# Swapping nanobody residues against a DUF86 domain-containing protein

The target is a DUF86 domain-containing protein.

Target sequence: MYYVNREQIMQRLAAIPETVDAFEHLSREWDGTLLQGLAQERALHLAIESVTDVGSCLIDGFLMRDASSYSDIIEIIRDEGVIGSDLAEPLLLLVALRRPLVQEYYAWRRRELHPLTARLGPLLVQFRDEVERYLEREL

Starting nanobody, numbered straight along the chain: QVQLVESGGGLVRTGGSLRLSCAASGSINSDSYFKWYRQAPGLQREWIATILDGITIAYASSVEGRFTGSRENEETVYLYLNNLEPEDTAVYYCEVSFLDSSESYWGQGTQVTVSS

Predicted complex (target, then binder):
Amino acid sequence: MYYVNREQIMQRLAAIPETVDAFEHLSREWDGTLLQGLAQERALHLAIESVTDVGSCLIDGFLMRDASSYSDIIEIIRDEGVIGSDLAEPLLLLVALRRPLVQEYYAWRRRELHPLTARLGPLLVQFRDEVERYLEREL
Amino acid sequence: QVQLVESGGGLVRTGGSLRLSCAASGSINSDSYFKWYRQAPGLQREWIATILDGITIAYASSVEGRFTGSRENEETVYLYLNNLEPEDTAVYYCEVSFLDSSESYWGQGTQVTVSS
């Protein structure tokens, strides 16, 4: 018997559409201003936290192995079949940005569009869809 | 068409360090990104790191903190192996992939041997 908190997972997933809209706007209309740069940093950080929070809920709820890092969260949910390898690969790159964004914020090149910003909209939608599909299949 | 050449492998004592390099030639562009794998005798190939650019580098949890990737330019990446142990003995492979394609290319590998 699993102790999955579906409501908690759905709350995190419900934030994804606004984050997707932000990524799409930033990639299409990037102007190199400070305000867009700060918006990108926050959007990237939100994406990291959303994906890892949902991953942690799945790990705990389905009694998967304990994660040792944000990167390990992605590896675990891939290995358990929540997400495919094609989605896991860019998500591993996404969570790796946590260190530059949070611990090395003073060196982040704020006025530059990050390559993942242009890709994350569709990837986050795919993440939500694959998580929802997993929940339907396993619960 | 892309060709990859790994180099920098060799024999090193426990606790030692090595720098592996991967040089690509052919149709390389700014959409390319590199991955490092290793394969120990009798085991399956293990993903080690993915290097997108100078700041966007993902590591397998098994090597995080000991191995460091870097990207010099569009055609060259490095993998710094620190605090090596005998279980790090393997053939290390480089792969290049592209953000907008399912194409990928592999090198022939470079042997790393860690002696006690």
């Amino acid at each position: 018997m699993y102790y999955v908190n579906r409501e908690q997972i759905m709350q995190r997933l419900a934030a994804i559409p606004e984050t997707v809209d932000a990524f799409e706007h930033l990639s299409r209309e990037w102007d190199g201003t400070l305000l867009q740069g700060l918006a990108q940093e926050r959007a990237l950080h939100l994406a990291i936290e959303s994906v890892t929070d949902v991953g942690s809920c799945l790990i705990d709820g389905f009694l998967m192995r304990d994660a040792s890092s944000y990167s390990d969260i992605i590896e675990i949910i891939r290995d358990e079949g929540v997400i495919g390898s094609d989605l896991a690969e860019p998500l591993l790159l996404l969570v790796a940005l946590r260190r530059p964004l949070v611990q090395e914020y003073y060196a982040w090149r704020r006025r530059e569009l990050h390559p993942l910003t242009a890709r994350l909209g569709p990837l986050l939608v795919q993440f939500r869809d694959e998580v929802e599909r997993y929940l339907e299949r396993e619960l | 068409q892309v060709q990859l050449v790994e180099s920098g492998g060799g024999l090193v004592r426990t606790g030692g360090s090595l720098r592996l390099s991967c040089a690509a030639s052919g149709s390389i562009n700014s959409d390319s990104y590199f991955k490092w794998y290793r394969q120990a005798p009798g085991l399956q190939r293990e993903w080690i790191a993915t290097i997108l650019d100078g700041i966007t580098i993902a590591y397998a949890s098994s090597v995080e903190g000991r191995f460091t990737g870097s990207r010099e330019n569009e055609e060259t990446v490095y993998l710094y192996l620190n605090n090596l142990e005998p279980e790090d003995t393997a053939v290390y492979y480089c792969e290049v992939s592209f953000l907008d394609s399912s194409e990928s290319y592999w090198g022939q590998g470079t042997q790393v041997t860690v002696s006690s």

Everything here is computed, not measured: the structures are models, and the effect of each substitution is inferred from how favorably a prediction model rates the interface.

## D to V at position 53

With D to V at position 53, the binder is predicted to bind the target less readily than the template, which here is the starting nanobody. D53 sits in CDR2 and makes only slight contact with the target's H114 and P115. With V53 the model no longer settles on a trustworthy pose. A likely reason is that valine gives up the charge and polarity that suit a neighbor like histidine. The template stays as it was.

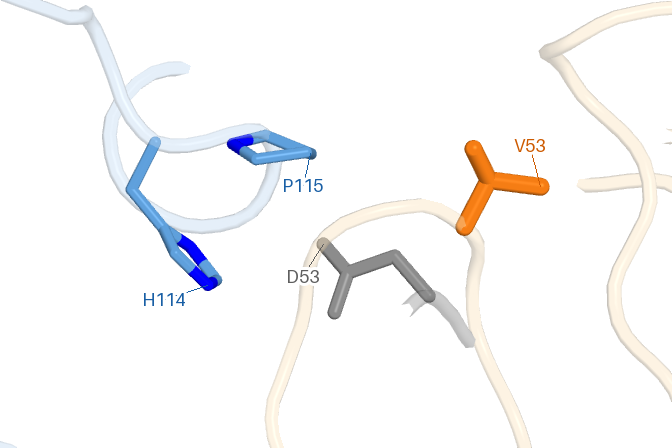
D to V at position 53, with the old side chain gray, the new one orange and the target's H114 and P115 blue, laid onto the earlier pose. In every panel, a dashed line is a polar contact in that particular model; some don't hold up in repeat predictions, and the text doesn't count them.

## D to L at position 31 and G to P at position 54

Benchmarked against the template, the variant with D to L at position 31 and G to P at position 54 is predicted to be a far stronger binder. Position 31 is in CDR1 and 54 in CDR2, and neither has a steady target contact before or after. The gains show up elsewhere: the binder's Y33 now packs on the target's L93, and L99 reaches L116. The contacts don't say how the substitutions cause this, or which one matters more. Both are carried forward in the new template.

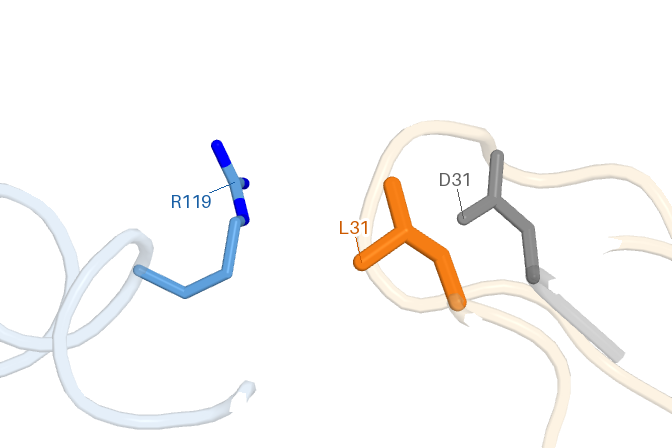
D to L at position 31, shown with the target's R119.

## L to I at positions 52 and 99

Carrying L to I at both position 52 and position 99, the complex is predicted to be far less stable than the template. In the template, L52 in CDR2 packs on the target's L93. L99 in CDR3 packs on P115, L116 and R119, and its backbone hydrogen-bonds to R119. The variant has no reliable pose, so those contacts can't be counted on. Isoleucine is just as greasy as leucine but branches differently, so shape may be the problem. The two changes can't be separated, and the template is kept.

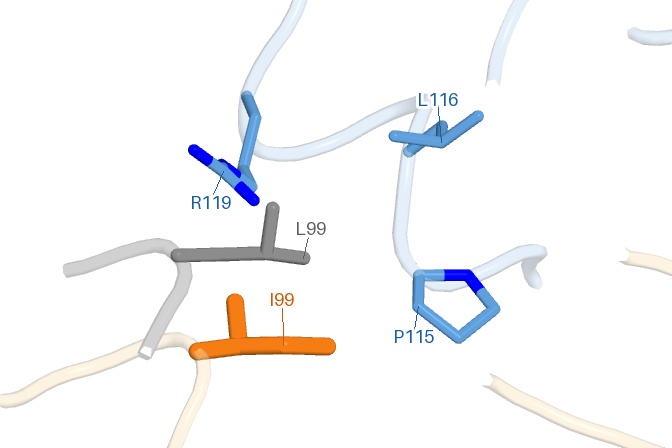
L to I at position 99, with the target's P115, L116 and R119.

## T to D at position 50 and L to G at position 52

When you put T to D at position 50 and L to G at position 52 into the binder, predicted affinity for the target falls sharply. Both CDR2 residues pack on the target's L93 in the template, and neither has a dependable contact afterwards. One plausible reading is that a charge and a missing side chain both suit a leucine poorly. The pair was tested together, so the blame stays shared. The template doesn't change.

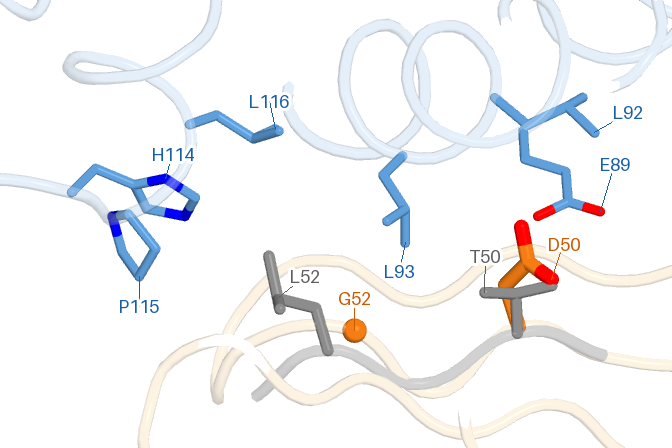
T to D at position 50 and L to G at position 52, laid onto the earlier pose near the target's E89, L92, L93, H114, P115 and L116.

## T to L at position 56 and L to D at position 99

T to L at position 56 together with L to D at position 99 appears, by prediction, to impair binding badly. T56, in CDR2, packs on the target's L93, L97 and H114 and hydrogen-bonds to H114. L99 covers P115, L116 and R119. No confident placement survives the double change. Leucine can't replace threonine's side-chain hydrogen bond, and aspartate is a poor stand-in for a greasy residue, so either could contribute. The template carries on unchanged.

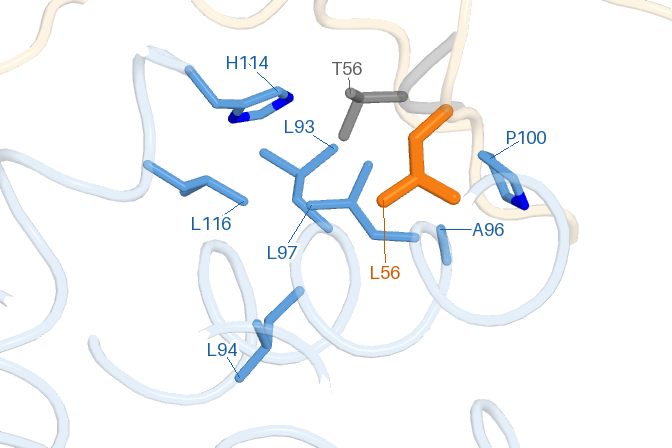
T to L at position 56, laid onto the earlier pose near the target's L93, L94, A96, L97, P100, H114 and L116.

## T to Y at position 56 and I to Y at position 57

With Y at positions 56 and 57 in place of T and I, the binder is predicted to bind the target about as readily as the template. The pose is different, though. Y56 leaves the target's L93, L97 and H114, and packs on P115, A118 and R119 instead. I57 only grazes A96 in the template, and Y57 finds no steady partner. The large aromatic ring at 56 may make up for the lost contacts in this other arrangement. With no predicted gain, the pair isn't carried forward.

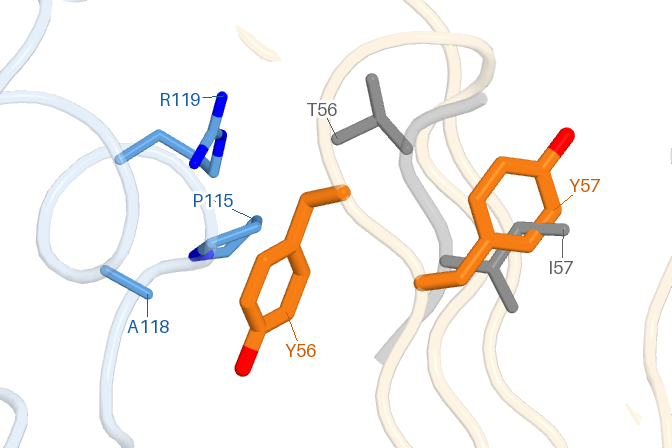
T to Y at position 56 and I to Y at position 57, with the old binder laid onto the new pose beside the target's P115, A118 and R119.

## I to V at position 55 and Y to F at position 59

Benchmarked against the template, the variant with I to V at position 55 and Y to F at position 59 is predicted to be a weaker binder. I55, in CDR2, packs on the target's L97, P100 and W108, while the smaller V55 keeps only P100. At position 59, also in CDR2, contact is marginal both before (S71) and after (S71 and E75). The binder's L99 also loses L116. The shorter valine probably fills less space, but this pair doesn't show which change costs more. The template stands.

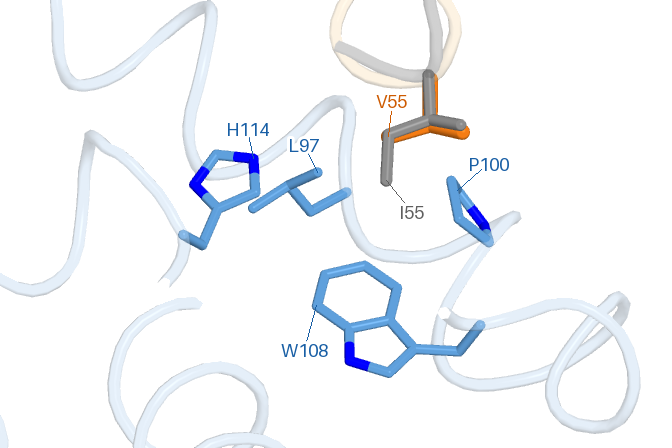
I to V at position 55, with the target's L97, P100, W108 and H114.

## S to W at position 30

Carrying S to W at position 30, the complex is predicted to be more stable than the template. S30, in CDR1, has no steady target contact, whereas W30 packs on the target's L113, H114, P115 and A118. The binder's L31 and L52 also pick up P115, although W47 in the framework lets go of L92. The broad aromatic side chain likely covers surface that serine is too small to reach. W30 joins L31 and P54 in the new template.

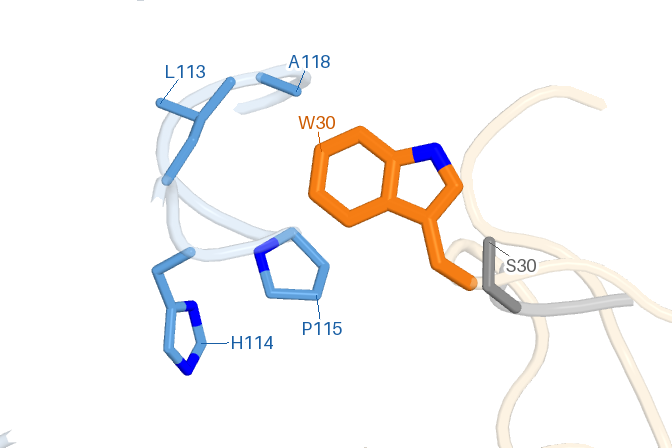
S to W at position 30, with the target's L113, H114, P115 and A118.

## L to T at position 52 and A to W at position 58

When you put L to T at position 52 and A to W at position 58 into the binder, predicted affinity for the target drops steeply. L52 now packs on the target's L93, P115 and L116, and A58, also in CDR2, packs on L92. Neither replacement has a confident pose. Threonine offers less greasy surface and tryptophan needs far more room than alanine, so either may be at fault. The template is retained.

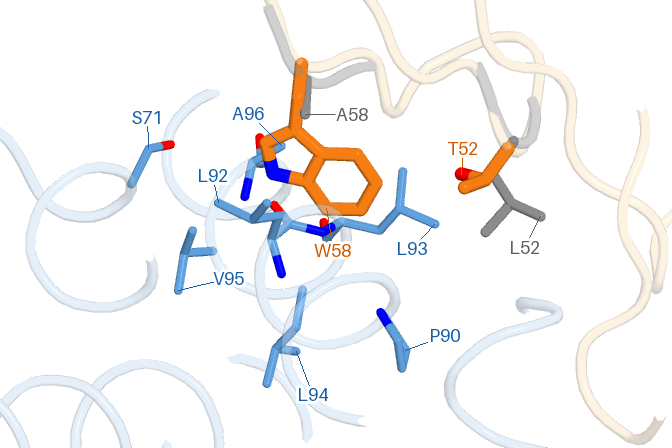
L to T at position 52 and A to W at position 58, laid onto the earlier pose near the target's S71, P90, L92, L93, L94, V95 and A96.

## L to K at position 31

L to K at position 31 appears, by prediction, to impair binding severely. L31 packs on the target's P115, and K31 has no steady contact. Its neighbor W30 also loses L113, H114 and P115. New contacts from the binder's W47 to L92, and from the backbone of S61 to E75, don't make up for it. A charged side chain is probably a poor match for the greasy contact that leucine makes. The template keeps L31.

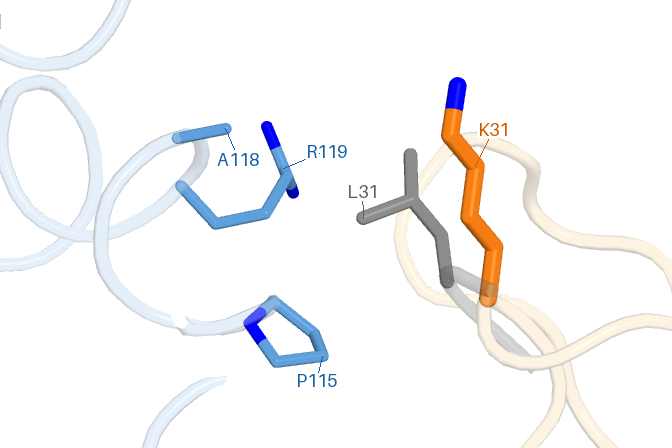
L to K at position 31, with the target's P115, A118 and R119.

## L to Y at position 52

With L to Y at position 52, the binder is predicted to bind the target much less readily than the template. This CDR2 leucine packs on the target's L93, P115 and L116, and with tyrosine there the model finds no pose it trusts. Tyrosine is bulkier and carries a polar hydroxyl, so it may not fit where leucine does. This time the substitution stands alone, so the loss belongs to position 52. L52 stays in the template.

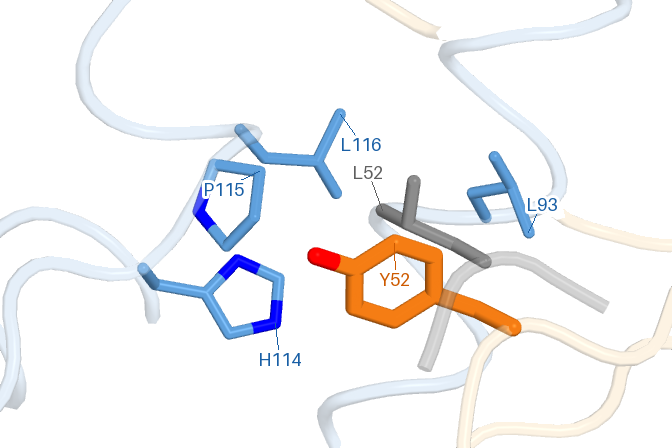
L to Y at position 52, with the target's L93, H114, P115 and L116.

## Y to K at position 33

Benchmarked against the template, the Y to K variant at position 33 is predicted to be a far weaker binder. Y33, in CDR1, hydrogen-bonds to the target's E89 and packs on L93. You might expect lysine to pair with the glutamate, but no confident pose supports that. Lysine lacks the aromatic ring, which may be what L93 needs, and the binder's K35 already forms a salt bridge with E89. The template keeps Y33.

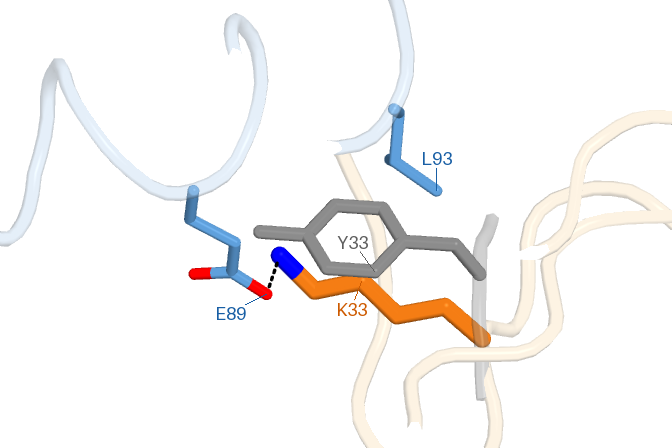
Y to K at position 33, with the target's E89 and L93.

## I to F at position 55

Carrying I to F at position 55, the complex is predicted to be less stable than the template. I55 packs on the target's L97, P100 and W108. F55 gives up all three and packs on R109 instead. The larger, flat ring probably doesn't fit the space that isoleucine fills. I55 is kept.

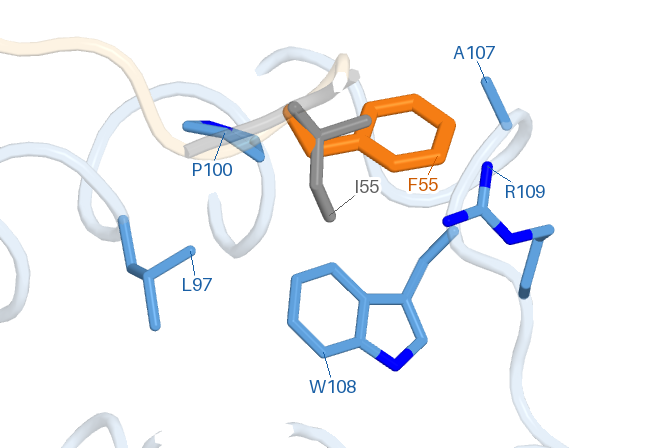
I to F at position 55, with the target's L97, P100, A107, W108 and R109.

## I to V at position 55

When you put I to V at position 55 into the binder on its own, predicted affinity for the target holds about level. V55 keeps the target's P100 and loses L97 and W108, so the thinner contact costs little here. Valine is still greasy and branched like isoleucine, which may be why it is tolerated. The earlier pairing with Y59F did worse, but it was made in a template without W30, so the difference can't be pinned on position 59. The template keeps I55.

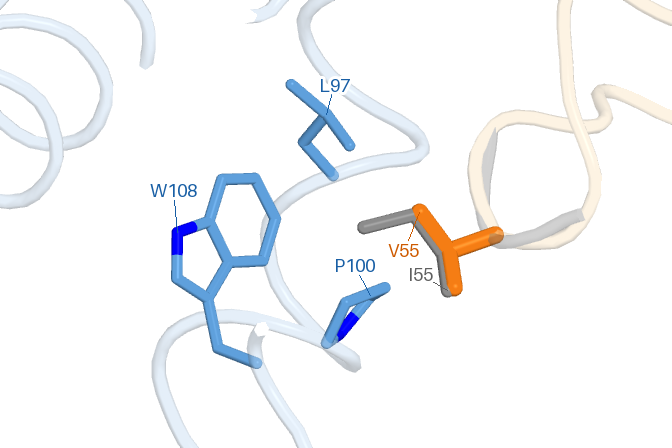
I to V at position 55, with the target's L97, P100 and W108.

## L to D at position 31 and D to N at position 53

L to D at position 31 combined with D to N at position 53 appears, by prediction, to impair binding severely. L31 packs on the target's P115, which D31 only brushes. D53 hydrogen-bonds to H114 in this template, and N53 has just a glancing contact there. W30 again loses L113, H114 and P115. Removing a greasy side chain at 31 and a charge at 53 could each hurt, and the pair doesn't separate them. Neither change is adopted.

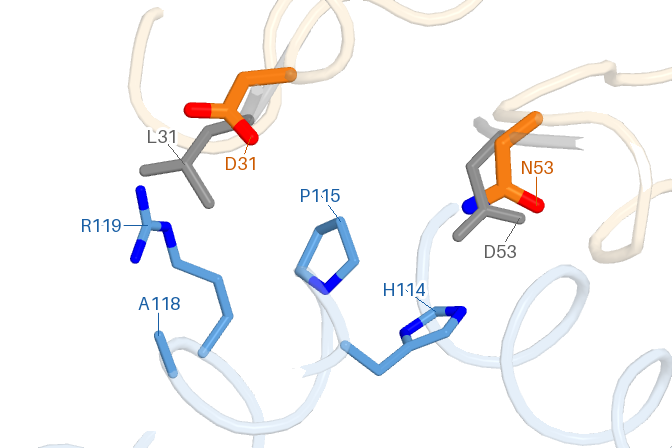
L to D at position 31 and D to N at position 53, with the target's H114, P115, A118 and R119.

## L to W at position 99

With L to W at position 99, the binder is predicted to bind the target far less readily than the template. W99 isn't short of contacts: it holds the target's L116 and R119 and adds P90 and L93, losing only P115. But W30 lets go of L113, H114 and P115. Tryptophan's bulk may push the binder off its preferred fit, so local gains don't pay for losses elsewhere. L99 remains.

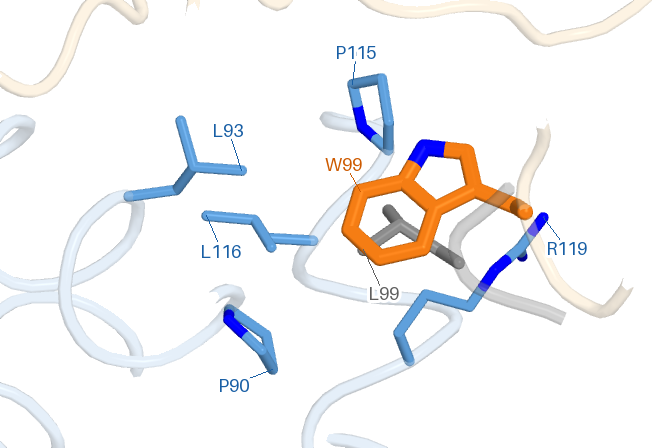
L to W at position 99, with the target's P90, L93, P115, L116 and R119.

## L to F at position 99 and D to E at position 100

Benchmarked against the template, the variant with L to F at position 99 and D to E at position 100 is predicted to be a far weaker binder. F99 keeps the target's R119 but loses P115 and L116. E100, also in CDR3, forms a salt bridge with R119, where D100 only packs. W30 loses L113, H114 and A118. The new charge pairing evidently doesn't offset the rest, perhaps because phenylalanine's ring fits worse than leucine. The template is unchanged.

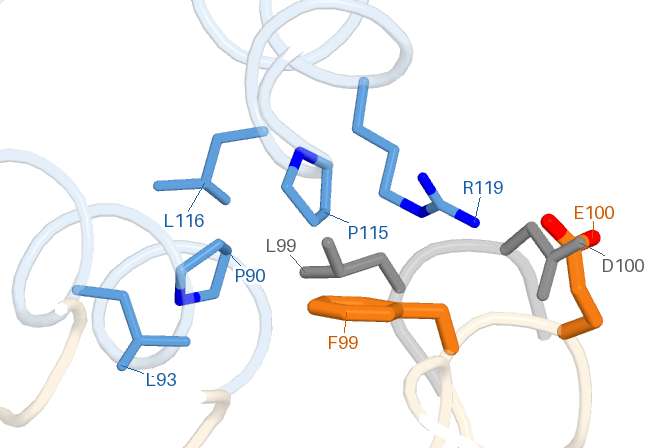
L to F at position 99 and D to E at position 100, with the target's P90, L93, P115, L116 and R119.

## K to Y at position 35 and D to P at position 53

Carrying K to Y at position 35 and D to P at position 53, the complex is predicted to be far less stable than the template. K35, in CDR1, packs on the target's E89 and forms a salt bridge with it, and D53 hydrogen-bonds to H114. Neither replacement has a reliable pose. Tyrosine lacks lysine's positive charge and proline lacks aspartate's polar group, so both losses are plausible causes. The template holds.

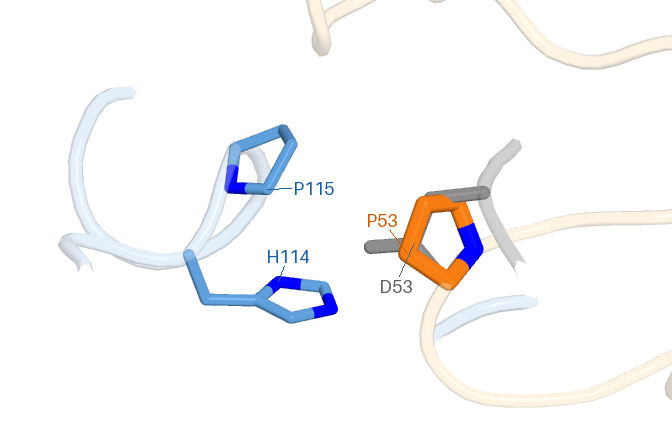
D to P at position 53, with the target's H114 and P115.

## The best design, and what this target wants

The best predicted design is the starting nanobody with D31L, G54P and S30W, and it is expected to bind far better than the start.

Final sequence: QVQLVESGGGLVRTGGSLRLSCAASGSINWLSYFKWYRQAPGLQREWIATILDPITIAYASSVEGRFTGSRENEETVYLYLNNLEPEDTAVYYCEVSFLDSSESYWGQGTQVTVSS

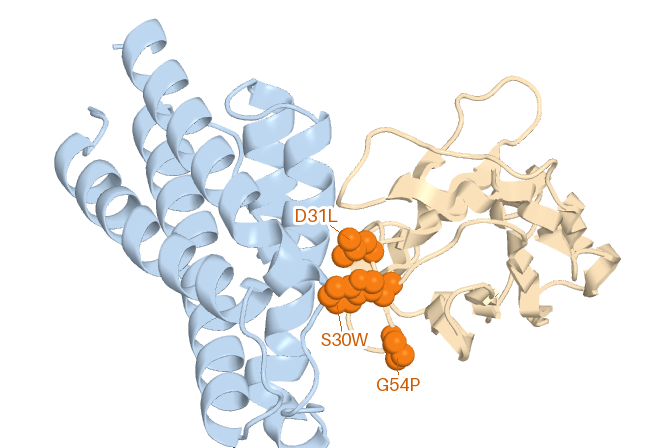
The whole final complex, with the target pale blue, the binder pale orange and the changed side chains as orange spheres.

The predictions favor a greasy center with polar contacts around it. Leucines at binder positions 52 and 99 cover the target's L93, P115, L116 and R119. Every replacement tried at either position did far worse, though only L52Y and L99W were tested alone. Keep leucine at both, and don't assume a bigger side chain will help.

In CDR1, the predictions favor tryptophan at 30 and leucine at 31 against the 113 to 118 stretch of the target. Avoid charge at 31: lysine alone was costly, and aspartate did badly alongside D53N. Keep Y33 for the target's E89 and L93. K35 suits E89 by charge, though its only replacement came paired with another change.

In CDR2, position 55 wants a medium-sized greasy side chain: isoleucine or valine will do, phenylalanine is worse. Aspartate at 53 looks worth keeping near H114, since valine alone hurt and the other replacements failed in pairs. T50, T56 and A58 also make contacts, but they were only changed in combination, so the case for keeping them is more tentative. The role of P54 remains unexplained.